Biochemist: The target is a DUF3168 domain-containing protein from Sphingomonadaceae: MRLGGGLARLVRQLSDRAGAQPIVEQLRSTPWHSITFSGARHDIVLRFAGDEAADHAAAMADGLDYAEFDLGAHILADIAIARQSTADDGSIIVTLEALILESD

The starting design is an 80-residue minibinder: SREEEKERAFREGKMFLVEQTDKLAEPFLRGGATEDDLRQALLEIFEKKAPDIFQIVVSDPELAKKIKNFISQLAEQVYQ

A model of the two together, with the target as the first chain:
């Protein structure tokens, strides 16, 4: 699955930026097309648990709009944090939206 | 803020370039233009058609580098 490859790389690299492995609560992808490009928009919901959850979420978010990701042949055309919240247990829930253009 | 303005310009610039690539890809391929021709045309069109965004992006050397890399990725995908 081509969408899974680029998305999987993105989530891995988001975890690296955070310095911790989040719980991936939701990955939802909607096909996206233009005249030239095919790809998908992705909603990514990540949960950071533990005493340093806020620090991990902040590290992931720092400079995100400028961040370079290695998605192989895929292109990250857009990424943004749509929402962030704190759960009752202190976990940080981050929802990201991304547009990934596929090769071919 | 200035940082927010640069972030918005960078994101808008990338989507503008995707849109322009949609318009240019088929004519460039049909006309026998090279990948480098498309890359250069995208940069020129960015400056000419979206000058406010362009100036904000190129005023920051790191963003200028990143936008040139993005243009290269788009052009490469067209000729792939």

Where do they meet?

Structural biologist: Binder helices 1 and 4 lie across target strands and loops. The target offers hydrophobic side chains, including Phe37, Ile75, Leu99 and Leu101, along with Tyr66 and the acidic Asp65, Glu68 and Asp78. All structures and binding effects here are predicted, not measured.

Biochemist: Binder Lys14, in helix 1, only grazes target Asp65, Leu76 and Ala77. What does K14E do?

Structural biologist: It comes out behind the starting design in the prediction, and the mutant cannot be placed reliably on the target. A new negative charge near target Asp65 may be repelled.

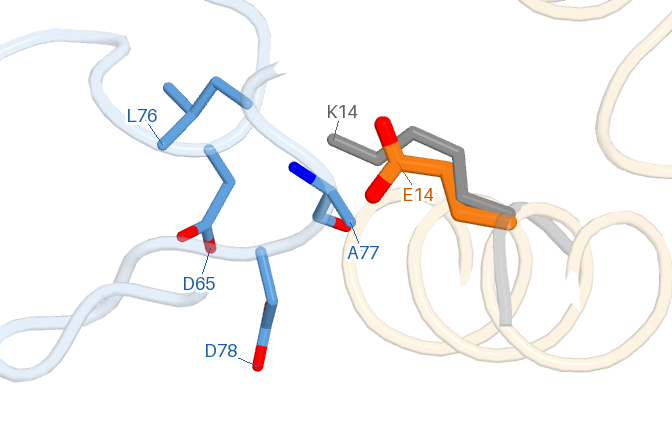
K14E laid onto the earlier pose near target Asp65, Leu76 and Ala77, with the old side chain gray, the new one orange and target residues blue. Dashes in these pictures mark polar contacts in a single prediction; some don't hold up in repeat predictions, and the text doesn't count them.

Biochemist: In helix 4, binder Asn69 brushes target Glu68. What about N69K?

Structural biologist: Predicted binding is about the same, so Asn69 stays. Lysine also makes only glancing contact with Glu68, suggesting that an opposite charge nearby offers little unless the groups actually pair.

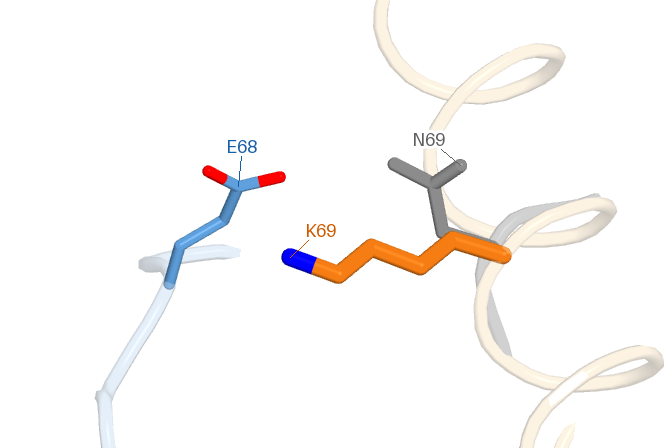
N69K beside target Glu68.

Biochemist: Binder Lys66, on that helix, rests against target Tyr66 and Glu68, hydrogen-bonding to the former's backbone and forming a salt bridge with the latter. How does K66N fare?

Structural biologist: It is predicted to improve binding and becomes the running best. Asparagine keeps the backbone hydrogen bond and the Glu68 packing. Binder Lys65 takes over the salt bridge, while binder Arg11 gains contact with target Asp65. A shorter side chain may let its neighbors settle more favorably.

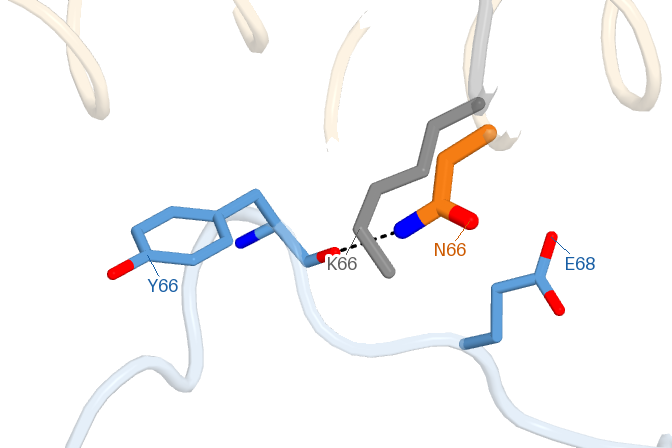
K66N with target Tyr66 and Glu68.

Biochemist: Binder Arg11, in helix 1, now touches target Asp65 besides forming a salt bridge with Asp78. What happens with R11Y?

Structural biologist: The mutant comes out far behind in the prediction, with no dependable bound arrangement. Tyrosine cannot replace the positive charge, which probably helps anchor the helix on this acidic surface.

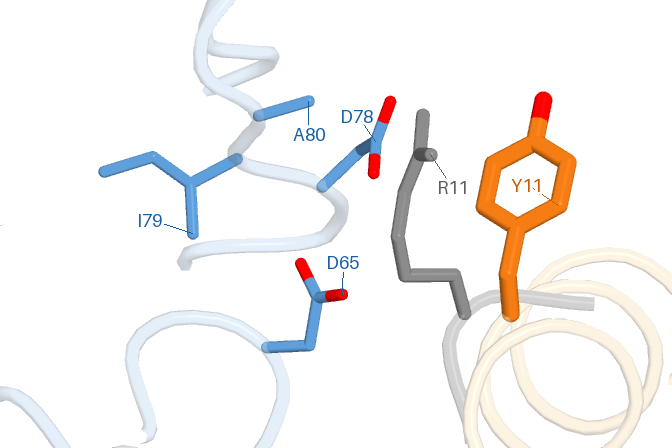
R11Y near target Asp65, Asp78, Ile79 and Ala80.

Biochemist: And K65R, at the helix 4 lysine that pairs with target Glu68?

Structural biologist: It comes out roughly level in the prediction, and lysine is retained. Arginine makes no lasting target contact, so that salt bridge appears to contribute little alone.

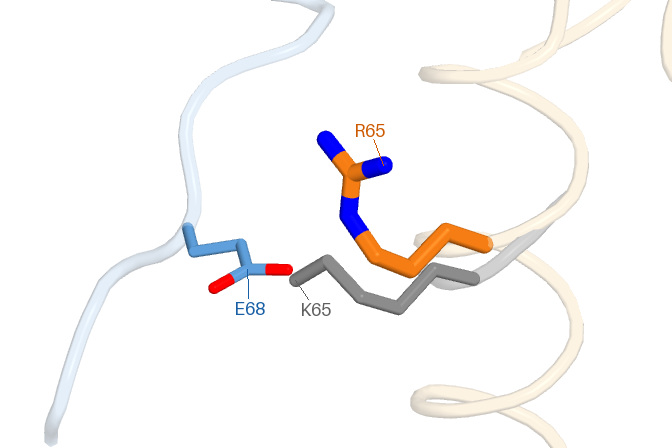
K65R alongside target Glu68.

Biochemist: Near the end of helix 4, binder Gln77 lies against target Phe37 and Ile75 and hydrogen-bonds to the Glu102 backbone. What does Q77M do?

Structural biologist: This change is predicted to improve binding greatly, giving a new running best. Methionine gives up the hydrogen bond but keeps Phe37 and Ile75, and also packs against target Leu101, Glu102 and Ser103. Its flexible, nonpolar chain probably suits this largely hydrophobic patch better than an amide does.

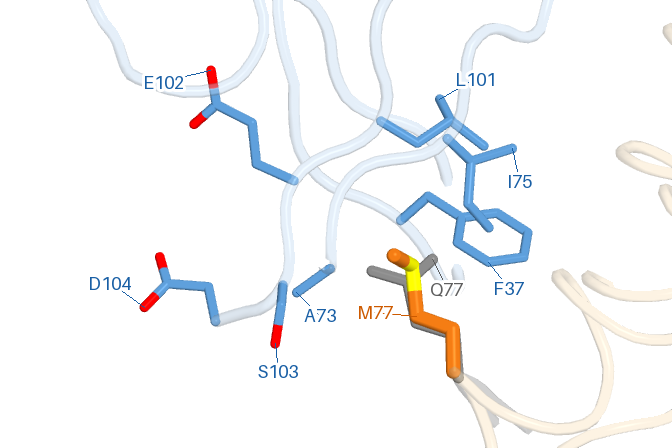
Q77M among target Phe37, Ile75, Leu101, Glu102 and Ser103.

Biochemist: With binder Met77 covering that patch, how does M77R compare?

Structural biologist: Arginine comes out behind in the prediction. It still touches target Phe37, Ile75 and Ser103 and hydrogen-bonds to the backbones of Ala73 and Glu102, but loses Leu101. Those bonds may not repay the cost of drawing a charged group out of water.

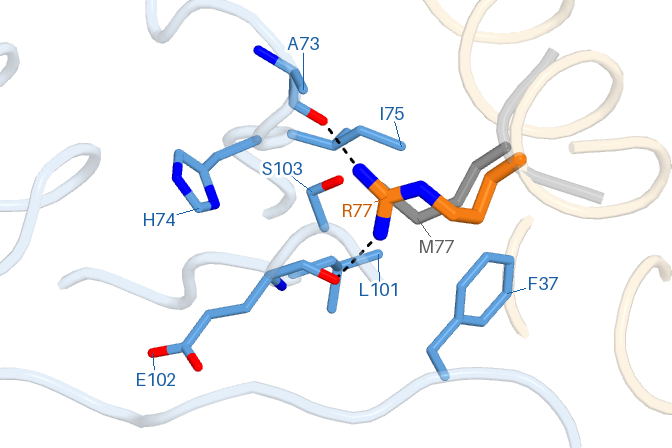
M77R with target Phe37, Ala73, Ile75, Leu101 and Glu102.

Biochemist: Binder Asn66 bonds to the target Tyr66 backbone and touches Glu68. What if N66K restores lysine now that Met77 is present?

Structural biologist: The reversal is predicted to impair binding. Lysine keeps the backbone bond and contacts both target residues, but neither it nor binder Lys65 forms a salt bridge with Glu68. Again, the position seems to prefer the compact asparagine.

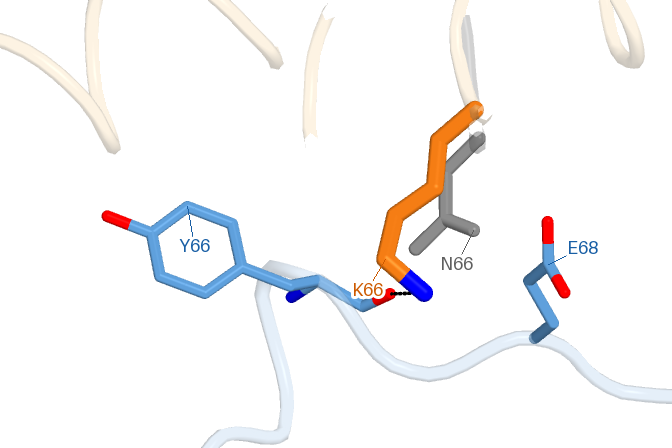
N66K beside target Tyr66 and Glu68.

Biochemist: Binder Leu74, in helix 4, sits against target Phe37. What follows from L74Q?

Structural biologist: It is predicted to impair binding severely, and the binder's placement becomes uncertain. Leucine against an aromatic ring likely forms part of the interface's nonpolar core, where an amide would lack hydrogen-bond partners.

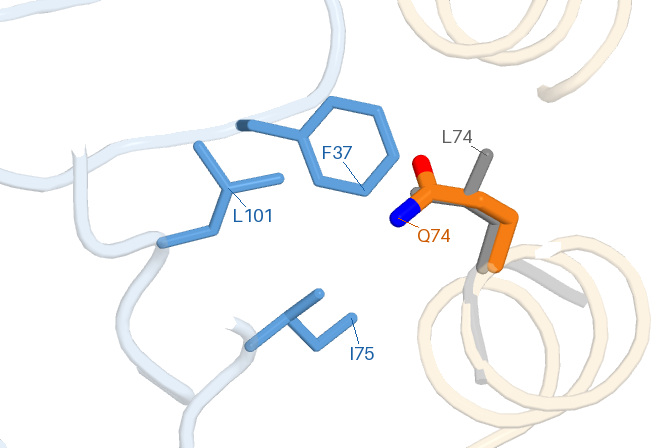
L74Q laid onto the earlier pose, near target Phe37, Ile75 and Leu101.

Biochemist: Back at binder Asn66, with its bond to the target Tyr66 backbone and its Glu68 contact, what about N66Y?

Structural biologist: That mutant comes out far behind in the prediction. The new tyrosine touches target Glu68, but the backbone bond disappears, as does a hydrogen bond from binder Asn69 to Glu68. The ring may be too bulky to preserve this polar arrangement.

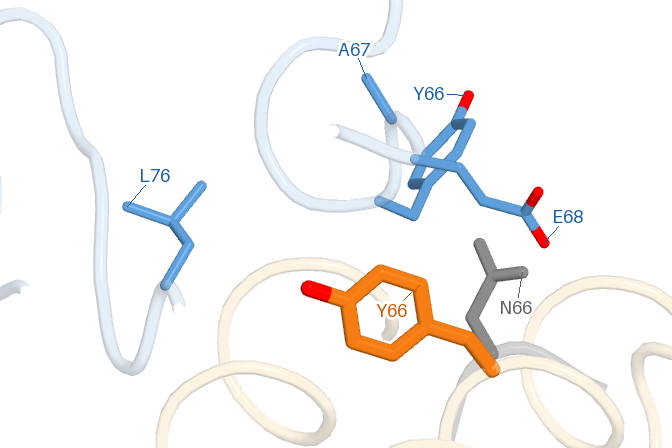
Binder change N66Y near target Tyr66, Ala67, Glu68 and Leu76.

Biochemist: Binder Leu63, also in helix 4, leans on target Tyr66. How does L63N fare?

Structural biologist: In the prediction it falls far behind the running best. Asparagine still touches Tyr66, while binder Lys65 loses its salt bridge to target Glu68. Since K65R shed that bridge without evident cost, poorer hydrophobic packing against the tyrosine is the likelier cause.

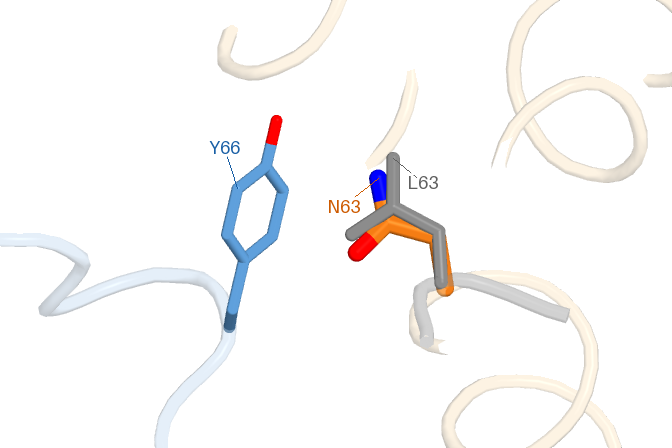
L63N against target Tyr66.

Biochemist: From helix 1, binder Val18 contacts target Phe37. What does V18W do?

Structural biologist: Tryptophan is predicted to impair binding greatly. It reaches target Trp32 and Leu99 as well as Phe37, and binder Asp22 and Ala25 gain contacts along the target's Ile35 and Thr36 stretch. However, binder Met15 loses Leu99, and the Lys65 salt bridge goes. The large ring probably shifts the interface, so added contacts need not mean a better fit.

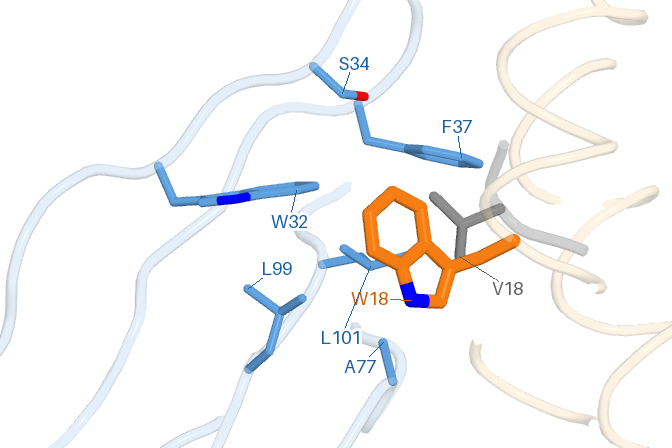
V18W among target Trp32, Phe37 and Leu99.

Biochemist: Binder Gln73, in helix 4, lies against target Ile75. And Q73L?

Structural biologist: It comes out behind in the prediction. Leucine touches the same Ile75, so the contacts do not explain the loss. A hydrophobic neighbor does not guarantee that a nonpolar replacement will help.

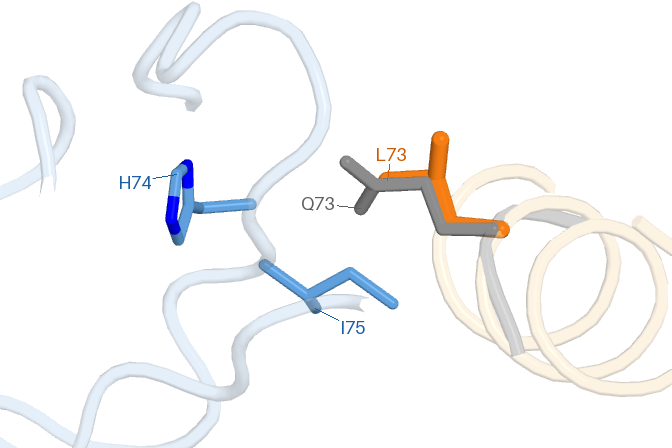
Q73L beside target His74 and Ile75.

Biochemist: Binder Lys49, in helix 2, has no persistent contact with the target. What happens with K49E?

Structural biologist: The mutant comes out ahead in the prediction and becomes the running best. Glutamate makes no lasting target contact either, so no direct interaction accounts for the gain. An effect on the binder's own fold or charge distribution is possible, but speculative.

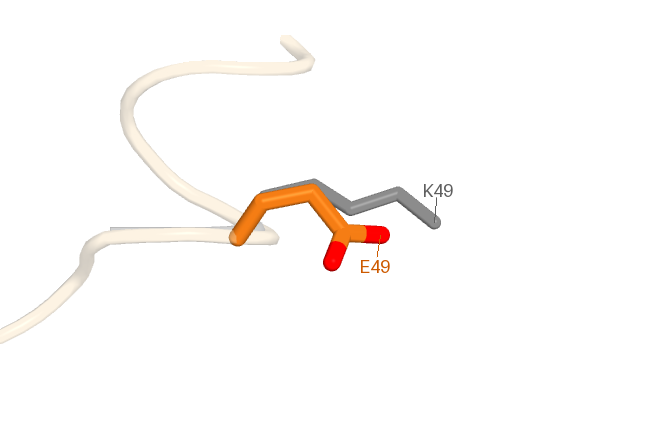
K49E, with no target residue close enough to draw.

Biochemist: What about V18I, at the binder valine resting on target Phe37?

Structural biologist: Predicted binding is essentially unchanged, so valine stays. Isoleucine keeps Phe37. Binder Phe10 gains contact with target Asp65 and binder Lys14 bonds to the target Ala77 backbone, while binder Met15 loses target Leu99. A small increase in bulk seems tolerable, with gains and losses perhaps cancelling.

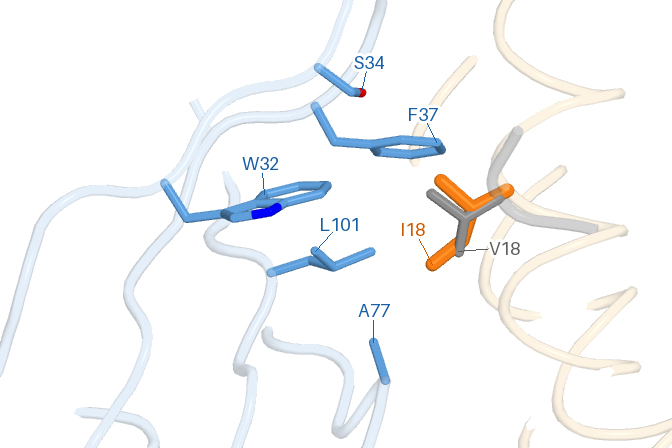
V18I near target Trp32, Phe37 and Ala77.

Biochemist: Binder Met77 touches target Phe37, Ile75 and Leu101 through Ser103. How does M77F compare?

Structural biologist: The two are about even in the prediction, and methionine remains. Phenylalanine keeps Phe37, Ile75 and Ser103, trading Leu101 and Glu102 for target Thr36. Binder Arg11 also gains target Ala80, and binder Glu62 gains target Tyr66. Nonpolar character seems to matter more here than exact shape.

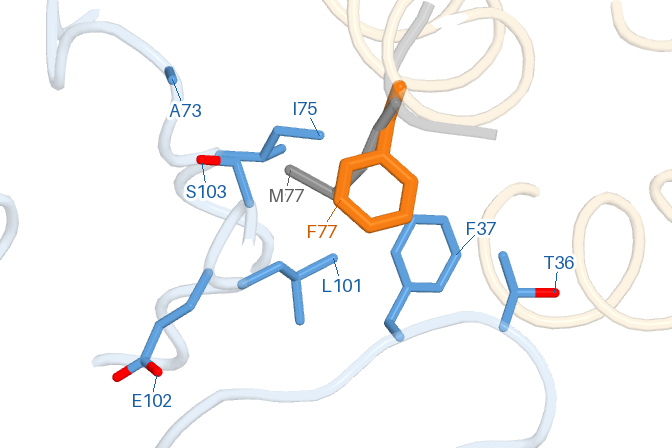
M77F with target Thr36, Phe37, Ile75 and Ser103.

Biochemist: Binder Glu7, in helix 1, touches target Asp65 and Tyr66, with its carboxylate near the aspartate's. What does E7S do?

Structural biologist: Serine is predicted to improve binding and is carried forward. It loses the Tyr66 contact but still touches Asp65 and now hydrogen-bonds to it, while binder Glu62 settles against Tyr66. Replacing a repelling charge with a hydroxyl donor is the likely benefit.

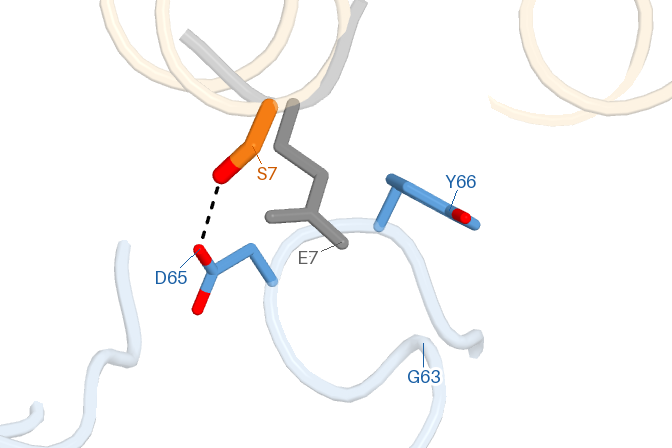
E7S near target Gly63, Asp65 and Tyr66.

Biochemist: Which design is best overall?

Structural biologist: The one carrying E7S, K49E, K66N and Q77M. It comes out far ahead of the start in the prediction, with a confidently modelled interface. Its sequence is: SREEEKSRAFREGKMFLVEQTDKLAEPFLRGGATEDDLRQALLEIFEKEAPDIFQIVVSDPELAKNIKNFISQLAEMVYQ

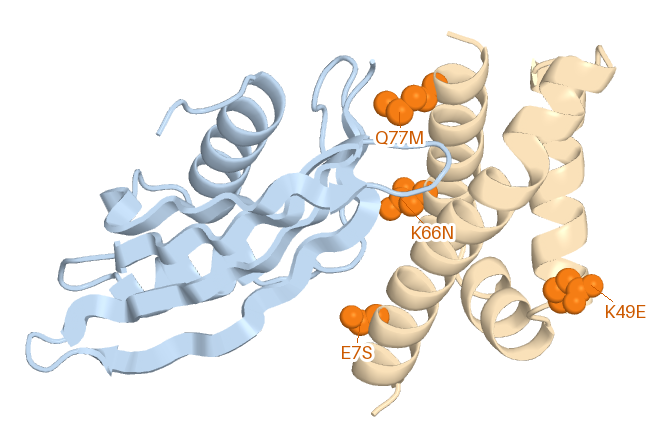
The final complex, with the target pale blue, the binder pale orange and side chains that differ from the start as orange spheres.

Biochemist: So what does this target want from a binder?

Structural biologist: The predictions favor well-fitted nonpolar side chains over target Phe37, Ile75 and Leu101. On the binder, that means leucine at 74, methionine or phenylalanine at 77, and valine or isoleucine at 18. Binder Leu63 supplies similar packing against target Tyr66.

Around the target's acidic residues, they favor binder Arg11 pairing with Asp78, a small neutral donor such as serine at binder position 7 beside Asp65, and a compact asparagine at binder position 66 that touches Glu68 and bonds to the target backbone. Binder Glu49 and Gln73 are also preferred, for unclear reasons. Binder Asp22 bonds to target Ser34 and Thr36, and binder Phe70 covers target Ile75 and Ala77, though no mutant tests their importance.

The predictions argue against acidic side chains at binder positions 7 and 14, polar ones at 63, 74 and 77, and bulky aromatic rings at 11, 18 and 66.